# Side-chain substitutions in a minibinder against an HTH crp-type domain

The target is an HTH crp-type domain-containing protein from unclassified Chloroflexota.

Target sequence: MVLAVIRRLGERVLYNIGLVEDLSLRNVEARLTRTLLRHAERCGKRLFVPRRPWTTFDELAVRLGTVRDVLSRALLALEEEGLLRVERRAIIILDPAGLAARGDSPPAR

Starting minibinder: QLERLLRAERALSREADRLMERLLESGADDDDAHLAFLRLERRARARMRRGGESSRSVALFSLAARSIFPSFMRRFRRRRRQ

Structure prediction before any mutation:
């Protein structure tokens, strides 16, 4: 009985950790996309956000009310969807409309 | 089940060591290393899912990777200074 209860609680903890991380990531994604689009610059056909000198991940995370780990995971998620690409000197915006649509999504309840 | 998880963790550690060498050789900064490890972890999770691992096993692997990550970053920063 005790062992079964411990297993069940462990399963619920792992599930809840995953759910909290997902909700937190979506909230950061929305704030991140709005911030990236606000600071985007155009050079010819390229739309991009310069990474330096004013944008380290730590600095950007503070501006978004989060920590670097959450920000980095949000960037990676957006990159996997083909909305942006993180390069050494800039974040390249590949799909501005798709990125904007992500920024309009409210947090799930 | 435990043995498969431990093998996945050891594989991640070996891949992380190789990644660190590449990052140091390329002159990557702290943020580049941070993203590179997260990309590696995500690929490892995808391999586990394709191999039929349960959602629970993938979640446990993710927790283990989160414990490896701070050590990886400390070692990267230390070695970059050298």
């Amino acid at each position: 009985m005790v062992l079964a209860v411990i297993r069940r609680l462990g399963e619920r903890v792992l599930y809840n950790i995953g759910l909290v991380e997902d909700l937190s990531l979506r909230n950061v994604e929305a704030r991140l996309t709005r911030t990236l689009l606000r600071h985007a610059e155009r050079c010819g056909k390229r739309l991009f956000v310069p990474r330096r000198p004013w944008t380290t991940f730590d600095e950007l995370a503070v501006r978004l009310g989060t920590v670097r780990d959450v920000l980095s995971r949000a960037l990676l998620a957006l990159e996997e969807e083909g909305l942006l690409r993180v390069e050494r000197r800039a974040i390249i915006i590949l799909d501005p409309a798709g990125l904007a649509a992500r920024g309009d999504s409210p947090p799930a309840r | 089940q435990l043995e498969r998880l431990l093998r996945a963790e050891r594989a991640l550690s070996r891949e992380a060591d190789r990644l660190m060498e590449r990052l140091l050789e390329s002159g990557a900064d702290d943020d580049d290393a941070h993203l590179a490890f997260l990309r590696l972890e995500r690929r490892a999770r995808a391999r586990m899912r394709r191999g039929g691992e349960s959602s629970r096993s993938v979640a446990l692997f993710s927790l283990a990777a989160r414990s490896i990550f701070p050590s990886f970053m400390r070692r990267f920063r230390r070695r970059r200074r050298q």

All structures and binding changes described here are computational predictions, not experimental observations.

## Helix 2 and the target's Leu76 surface

Candidate 1 introduces p.Asp30Asn, p.Leu38Asn and p.Arg66Lys into the starting binder, the first baseline, and computed binding goes down sharply. In the baseline, Asp30 forms a salt bridge with target Arg68, Leu38 rests against target Ser72, Arg73 and Leu76, and Arg66 pairs with target Glu21. The variant cannot be placed reliably, perhaps because it sacrifices both a charge and a hydrophobic contact.

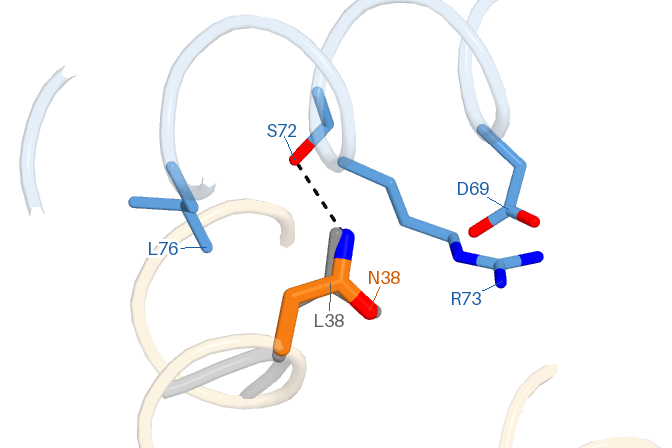
Close-up of p.Leu38Asn by target Asp69, Ser72, Arg73 and Leu76, with the old side chain gray, the new one orange and target residues blue. Here and below, any dashes link polar atoms that lie close in one sampled model; the text goes by what most predictions agree on, which may be fewer bonds.

With p.Arg39Asn and p.Arg42Val, candidate 2 is expected to be a weaker binder. Both arginines lie against target Leu76 and form salt bridges, Arg39 with target Glu79 and Arg42 with target Glu80. Asn39 keeps only the leucine contact and Val42 has no stable partner, leaving this acidic patch without either charge pair.

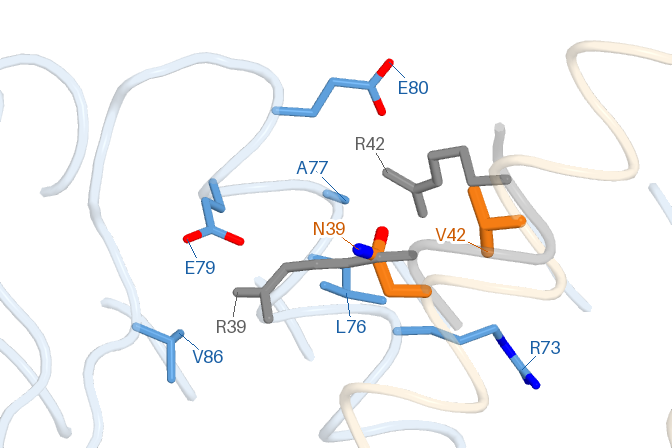
p.Arg39Asn and p.Arg42Val near target Leu76, Glu79 and Glu80.

Candidate 3 combines p.Ala28Leu, p.Arg39Glu and p.Phe69His, and the modelled interface deteriorates greatly. No dependable binding mode emerges. Binder Ala28 and Phe69 only graze the target, so the likeliest cause is the negative charge introduced opposite target Glu79.

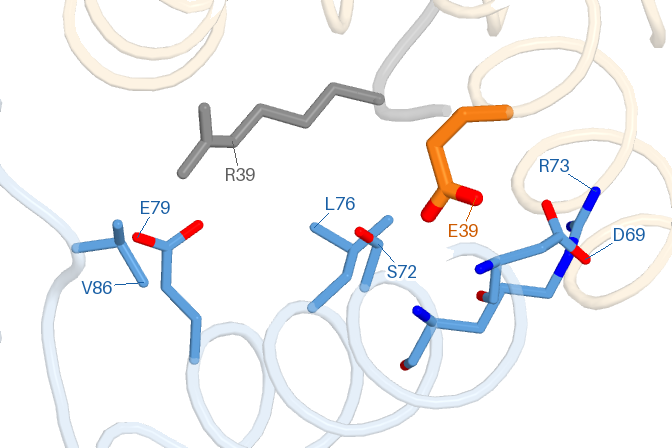
p.Arg39Glu, overlaid on the baseline pose, near target Leu76 and Glu79.

For candidate 4, with p.Arg39Ser, p.Arg42Trp and p.Arg66Ser, computed binding falls steeply. The binder's position becomes uncertain, plausibly because the arginines paired with target Glu79, Glu80 and Glu21 all disappear at once.

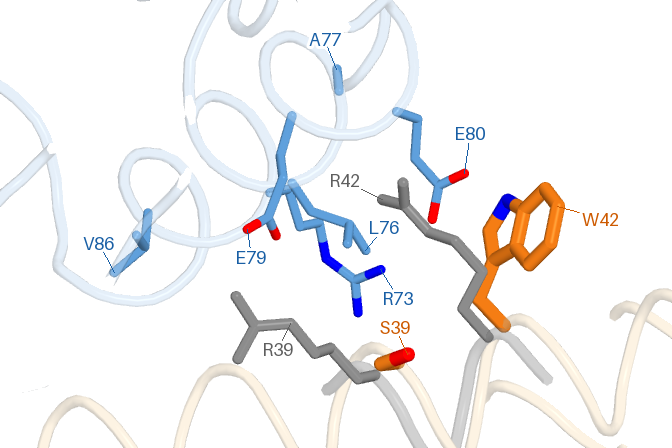
p.Arg42Trp and p.Arg39Ser near target Leu76, Glu79 and Glu80.

Candidate 5 carries p.Leu35Arg, p.Arg42Lys and p.Leu63Ile and is expected to be a much weaker binder. Its placement is unresolved. Binder Leu35 occupies a largely nonpolar site formed by target Phe57, Ser72 and Val86, where burying a charge could be costly, although the other two substitutions may contribute.

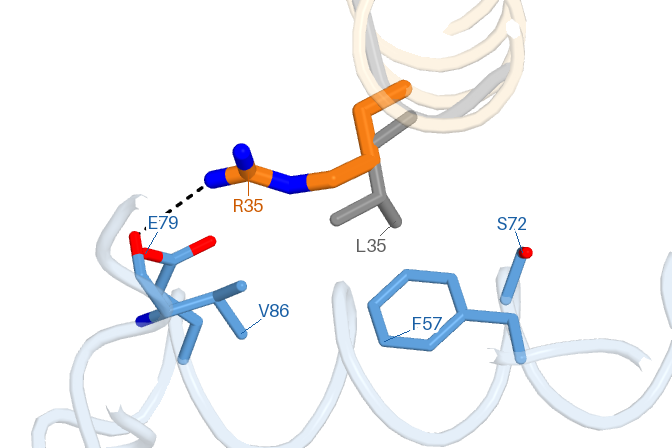
p.Leu35Arg among target Phe57, Ser72, Glu79 and Val86.

## Around the target's Phe57, Arg68 and Arg73

In candidate 6, p.Asp31Arg and p.Phe69Tyr send computed binding far down. Binder Asp31, near the start of helix 2, lies against target Phe57, hydrogen-bonds to its backbone and pairs with target Arg68. Arginine reverses the charge in this basic region, which may explain why no credible complex is obtained.

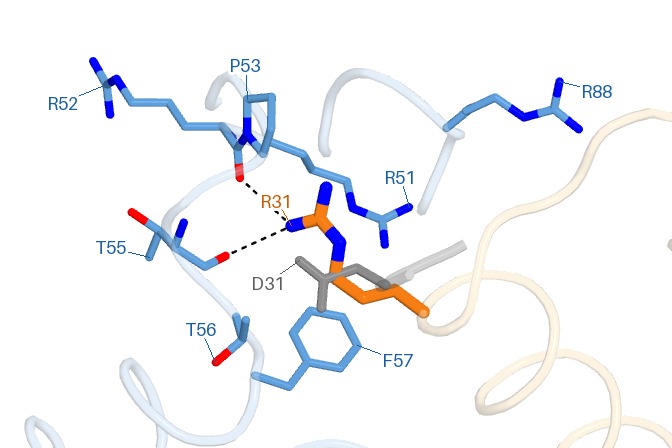
p.Asp31Arg near target Arg51, Phe57 and Arg88.

The modelled interface deteriorates in candidate 7, which has p.Asp31Leu, p.Leu63Val and p.Arg66Tyr. Leu31 contacts target Arg51, Phe57 and Leu75 but cannot make the aspartate's polar bonds. On helix 3, Val63 loses target Leu14, and Tyr66 gives up the salt bridge to target Glu21. The binder shifts, and its new contacts apparently fail to compensate.

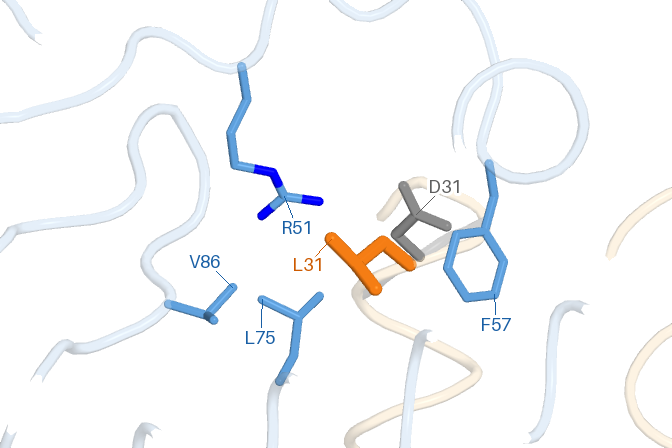
p.Asp31Leu by target Arg51, Phe57 and Leu75, with the old binder overlaid on the new pose.

Candidate 8 makes p.Glu41Asp and p.Ala59Arg, and computed binding goes up. The contacts do not explain this: the shorter Asp41 loses a salt bridge to target Arg73, while binder position 59 has no persistent partner before or after. Both substitutions enter the baseline.

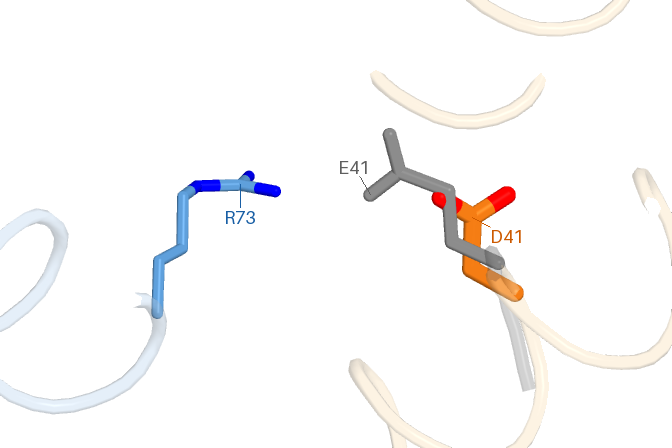
p.Glu41Asp beside target Arg73.

With p.Gly27Ser, p.His34Glu and p.Arg77Gln, candidate 9 is expected to be a far weaker binder. Glu34 retains the histidine's hydrogen bond to target Ser72 and adds a salt bridge to target Arg68, while Gln77 removes a like charge near that arginine. However, the binder moves: its Asp30 loses target Arg68, and its Leu35 and Leu38 each lose a contact. A locally attractive charge pair may thus come at its neighbours' expense.

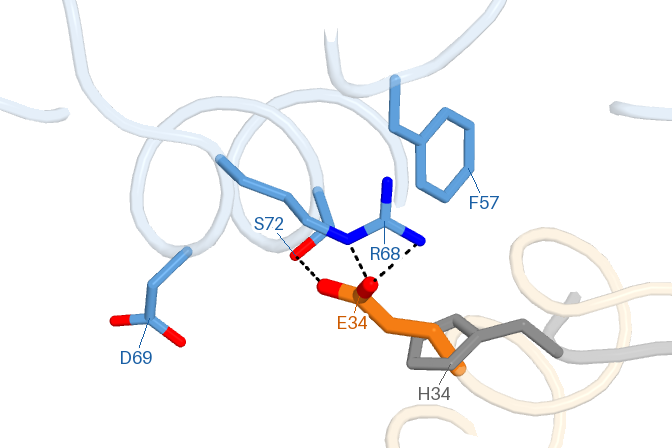
p.His34Glu among target Phe57, Arg68, Asp69 and Ser72.

Candidate 10 brings p.Asp31Gly, p.Leu38Ile and p.Arg77Met, and the modelled interface deteriorates severely. The binder's location is again in doubt. Glycine removes the side chain that engages target Phe57 and Arg68, and both glycine and the β-branched isoleucine could destabilize helix 2.

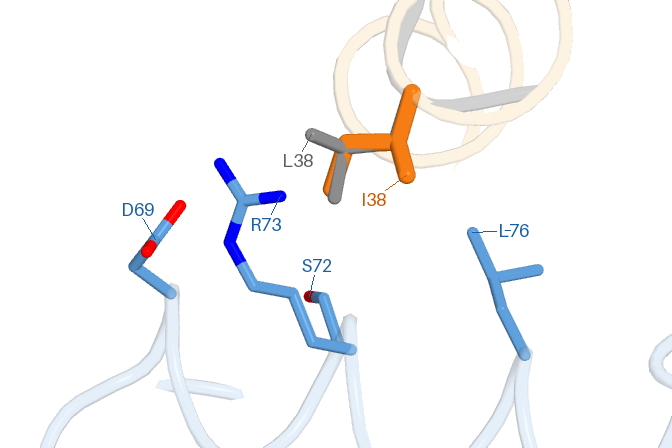
p.Leu38Ile, overlaid on the baseline pose, near target Ser72, Arg73 and Leu76.

## Both ends of the helix 2 contact face

Computed binding drops heavily for candidate 11, comprising p.Arg39Leu, p.Arg42Lys and p.Phe69Arg. No trustworthy arrangement is found. Leucine cannot replace the salt bridge from binder Arg39 to target Glu79, a plausible but unisolated cause.

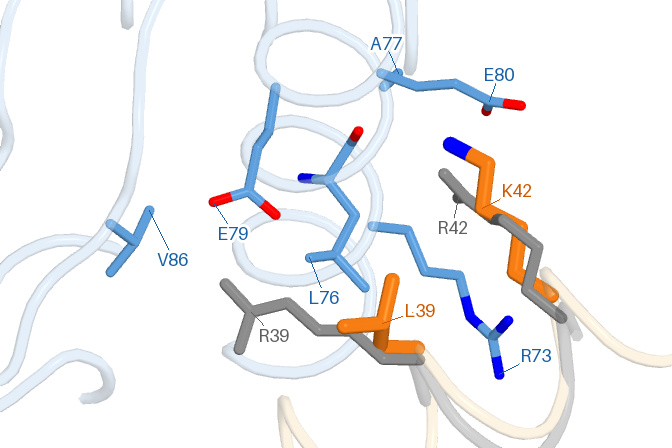
p.Arg42Lys and p.Arg39Leu, overlaid on the baseline pose, near target Leu76, Glu79 and Glu80.

Candidate 12 alters three consecutive residues through p.Asp30Thr, p.Asp31Glu and p.Asp32Asn, and is expected to be a much weaker binder. These aspartates pair with target Arg68, Arg51 and Arg88. Neutralizing two and lengthening the third probably undoes this anchor, and the complex is left poorly defined.

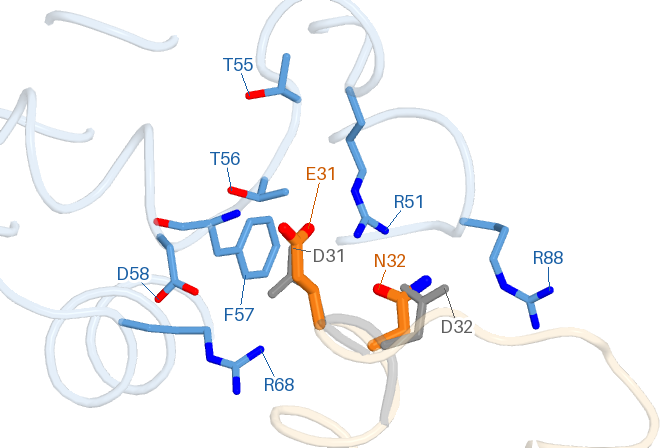
p.Asp31Glu and p.Asp32Asn, overlaid on the baseline pose, near target Arg51, Phe57, Arg68 and Arg88.

In candidate 13, with p.Leu35Tyr, p.Asp41Glu and p.Phe69Arg, the modelled interface improves. Tyr35 keeps the leucine's contacts, extends to target Leu75 and Glu79, and hydrogen-bonds to Glu79 and the backbone of target Leu76. A ring tipped with a hydroxyl seems well suited to this nonpolar site with its polar rim. Glu41 restores the salt bridge to target Arg73, and binder Arg69 forms one with target Asp69, despite lying near Arg73 too. Binder Leu38 and Arg39 lose touch with target Leu76. The credit cannot be apportioned, and all three substitutions are carried forward.

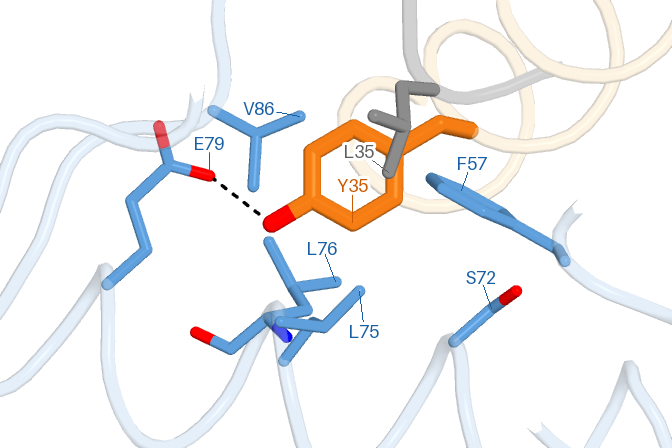
p.Leu35Tyr among target Phe57, Ser72, Leu75, Leu76, Glu79 and Val86.

Candidate 14 pairs p.His34Gln with p.Arg42Lys, and computed binding goes down. Lys42 preserves the arginine's contacts with target Leu76 and Glu80. Gln34 still hydrogen-bonds to target Ser72 but no longer packs against it, and binder Asp30 loses target Arg68. As in candidate 9, this suggests that the histidine helps to hold that neighbouring salt bridge in place.

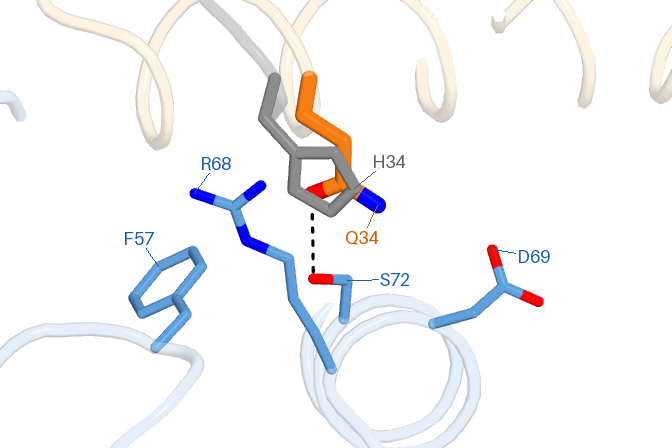
p.His34Gln near target Phe57, Arg68, Asp69 and Ser72.

After p.Arg42Leu, p.Arg56Lys and p.Arg66Tyr in candidate 15, computed binding is essentially unchanged. Leu42 still lies against target Leu76 and Glu80, and Lys56 settles against target Glu11. The salt bridges to target Glu80 and Glu21 are gone, so they appear dispensable here, or are offset by small packing gains. The baseline stands.

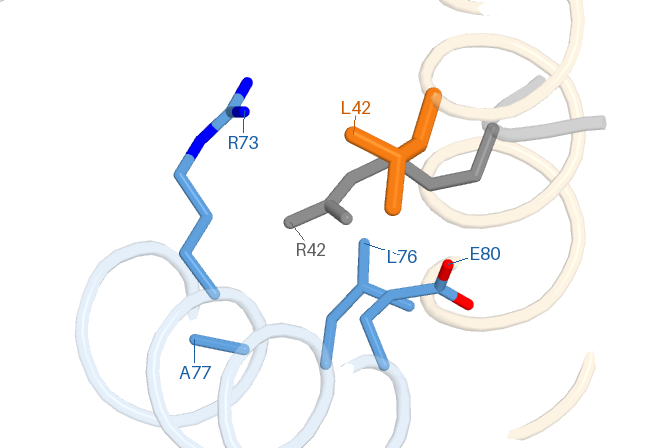
p.Arg42Leu near target Leu76 and Glu80.

Candidate 16, bearing p.Ala28Leu, p.Asp30Ser and p.Arg39Ala, is expected to be a far weaker binder. It cannot be positioned with any certainty. In the baseline, Asp30 holds target Arg68, while Arg39 engages target Glu79 and the backbone of target Val86, so helix 2 probably loses two separate tethers.

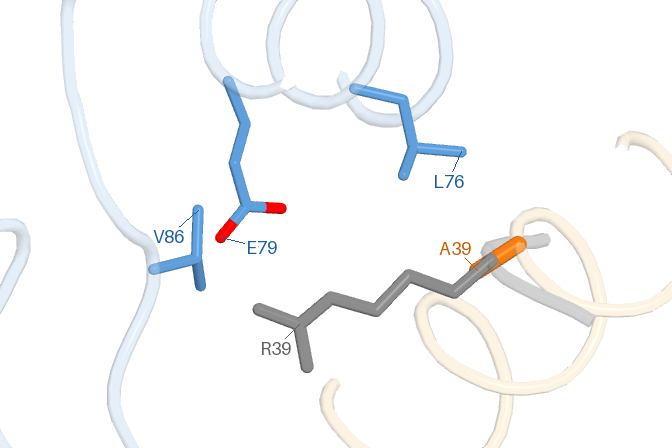
p.Arg39Ala near target Leu76, Glu79 and Val86.

The substitutions p.Leu38Phe and p.Arg39Lys define candidate 17, whose modelled interface deteriorates markedly. Phe38 adds a contact with target Asp69. Lys39 keeps the salt bridge to target Glu79 and touches Leu76, but lacks the hydrogen bond to the target's Val86 backbone. Binder Asp32 and His34 also lose some packing. Either the bulkier ring or the missing guanidinium group could be responsible, though these modest changes hardly account for so large a decline.

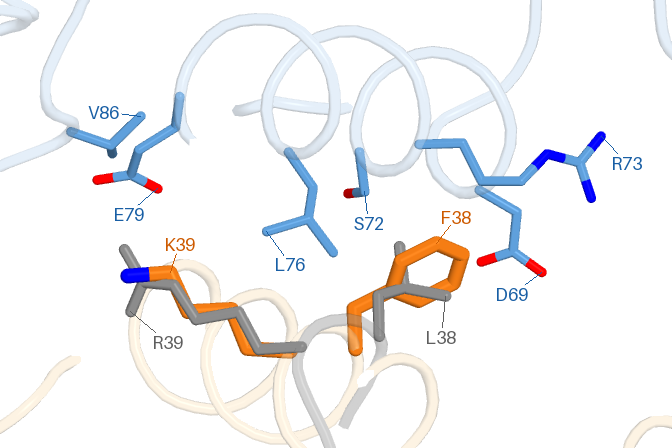
p.Leu38Phe and p.Arg39Lys near target Asp69, Ser72, Arg73, Leu76, Glu79 and Val86.

## The edges of the interface

Candidate 18 introduces p.Asp32Glu, p.Arg42Ser and p.Arg45Lys, and is expected to be a stronger binder. Glu32 stays paired with target Arg88, while binder Asp31 takes over the salt bridge to target Arg51. Ser42 exchanges the arginine's packing and salt bridge for a hydrogen bond to target Glu80. Lys45 no longer sits close to target Arg73, which may relieve repulsion. The three substitutions, whose separate effects are unknown, pass into the baseline.

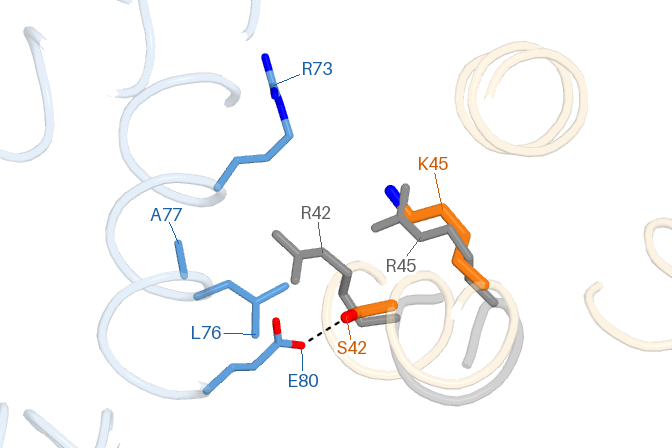
p.Arg42Ser and p.Arg45Lys near target Arg73, Leu76 and Glu80.

With p.Ser26Trp and p.Arg59Asn in candidate 19, computed binding stays about level. Trp26, on helix 1, merely brushes target Arg88, to which the serine hydrogen-bonded. Asn59 loses the contact that Arg59 by now makes with target Tyr15. These peripheral interactions seem to contribute little, and neither substitution is retained.

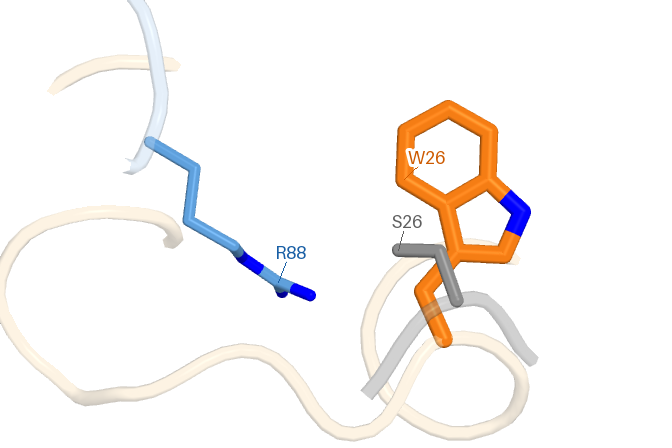
p.Ser26Trp beside target Arg88.

## What the predictions favor

The best design is candidate 18, which is expected to be a much stronger binder than the starting design. It differs by p.Asp32Glu, p.Leu35Tyr, p.Arg42Ser, p.Arg45Lys, p.Ala59Arg and p.Phe69Arg.

Final sequence: QLERLLRAERALSREADRLMERLLESGADDDEAHYAFLRLESRAKARMRRGGESSRSVRLFSLAARSIRPSFMRRFRRRRRQ

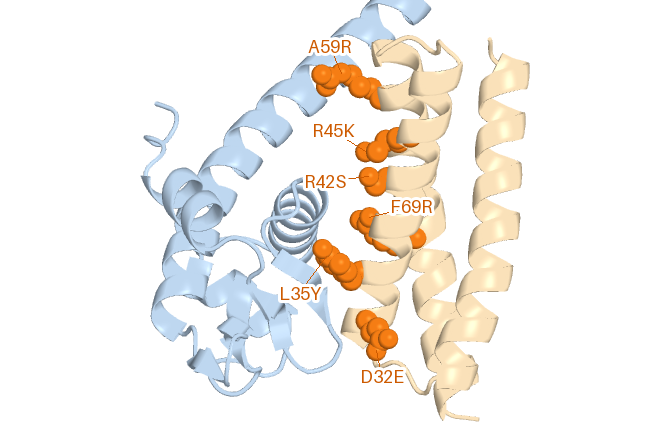
The final complex, with the target pale blue, the binder pale orange and side chains that differ from the start as orange spheres.

Helix 2 carries most of the modelled interface, although its preferences are inferred from substitutions made in groups. The predictions favor acidic residues at binder positions 30 to 32, with aspartate at 30 and 31, facing target Arg51, Arg68 and Arg88. Further along, they favor His34 against target Ser72, Tyr35 reaching from target Phe57 to Glu79, and the moderately sized Leu38 beside target Ser72 and Arg73. Binder Arg39 pairs with target Glu79 and the Val86 backbone, and every candidate that replaces it has lower computed binding.

On helix 3, the best design sets Leu60 and Leu63 against target Leu14, and Arg69 opposite target Asp69. Binder positions 26, 42, 56, 59 and 66 appear more tolerant. The changes to avoid are neutralizing or reversing the charges at binder positions 30, 31 and 39, placing a charge at 35, and replacing His34 or Leu38, even when the replacement offers an extra contact.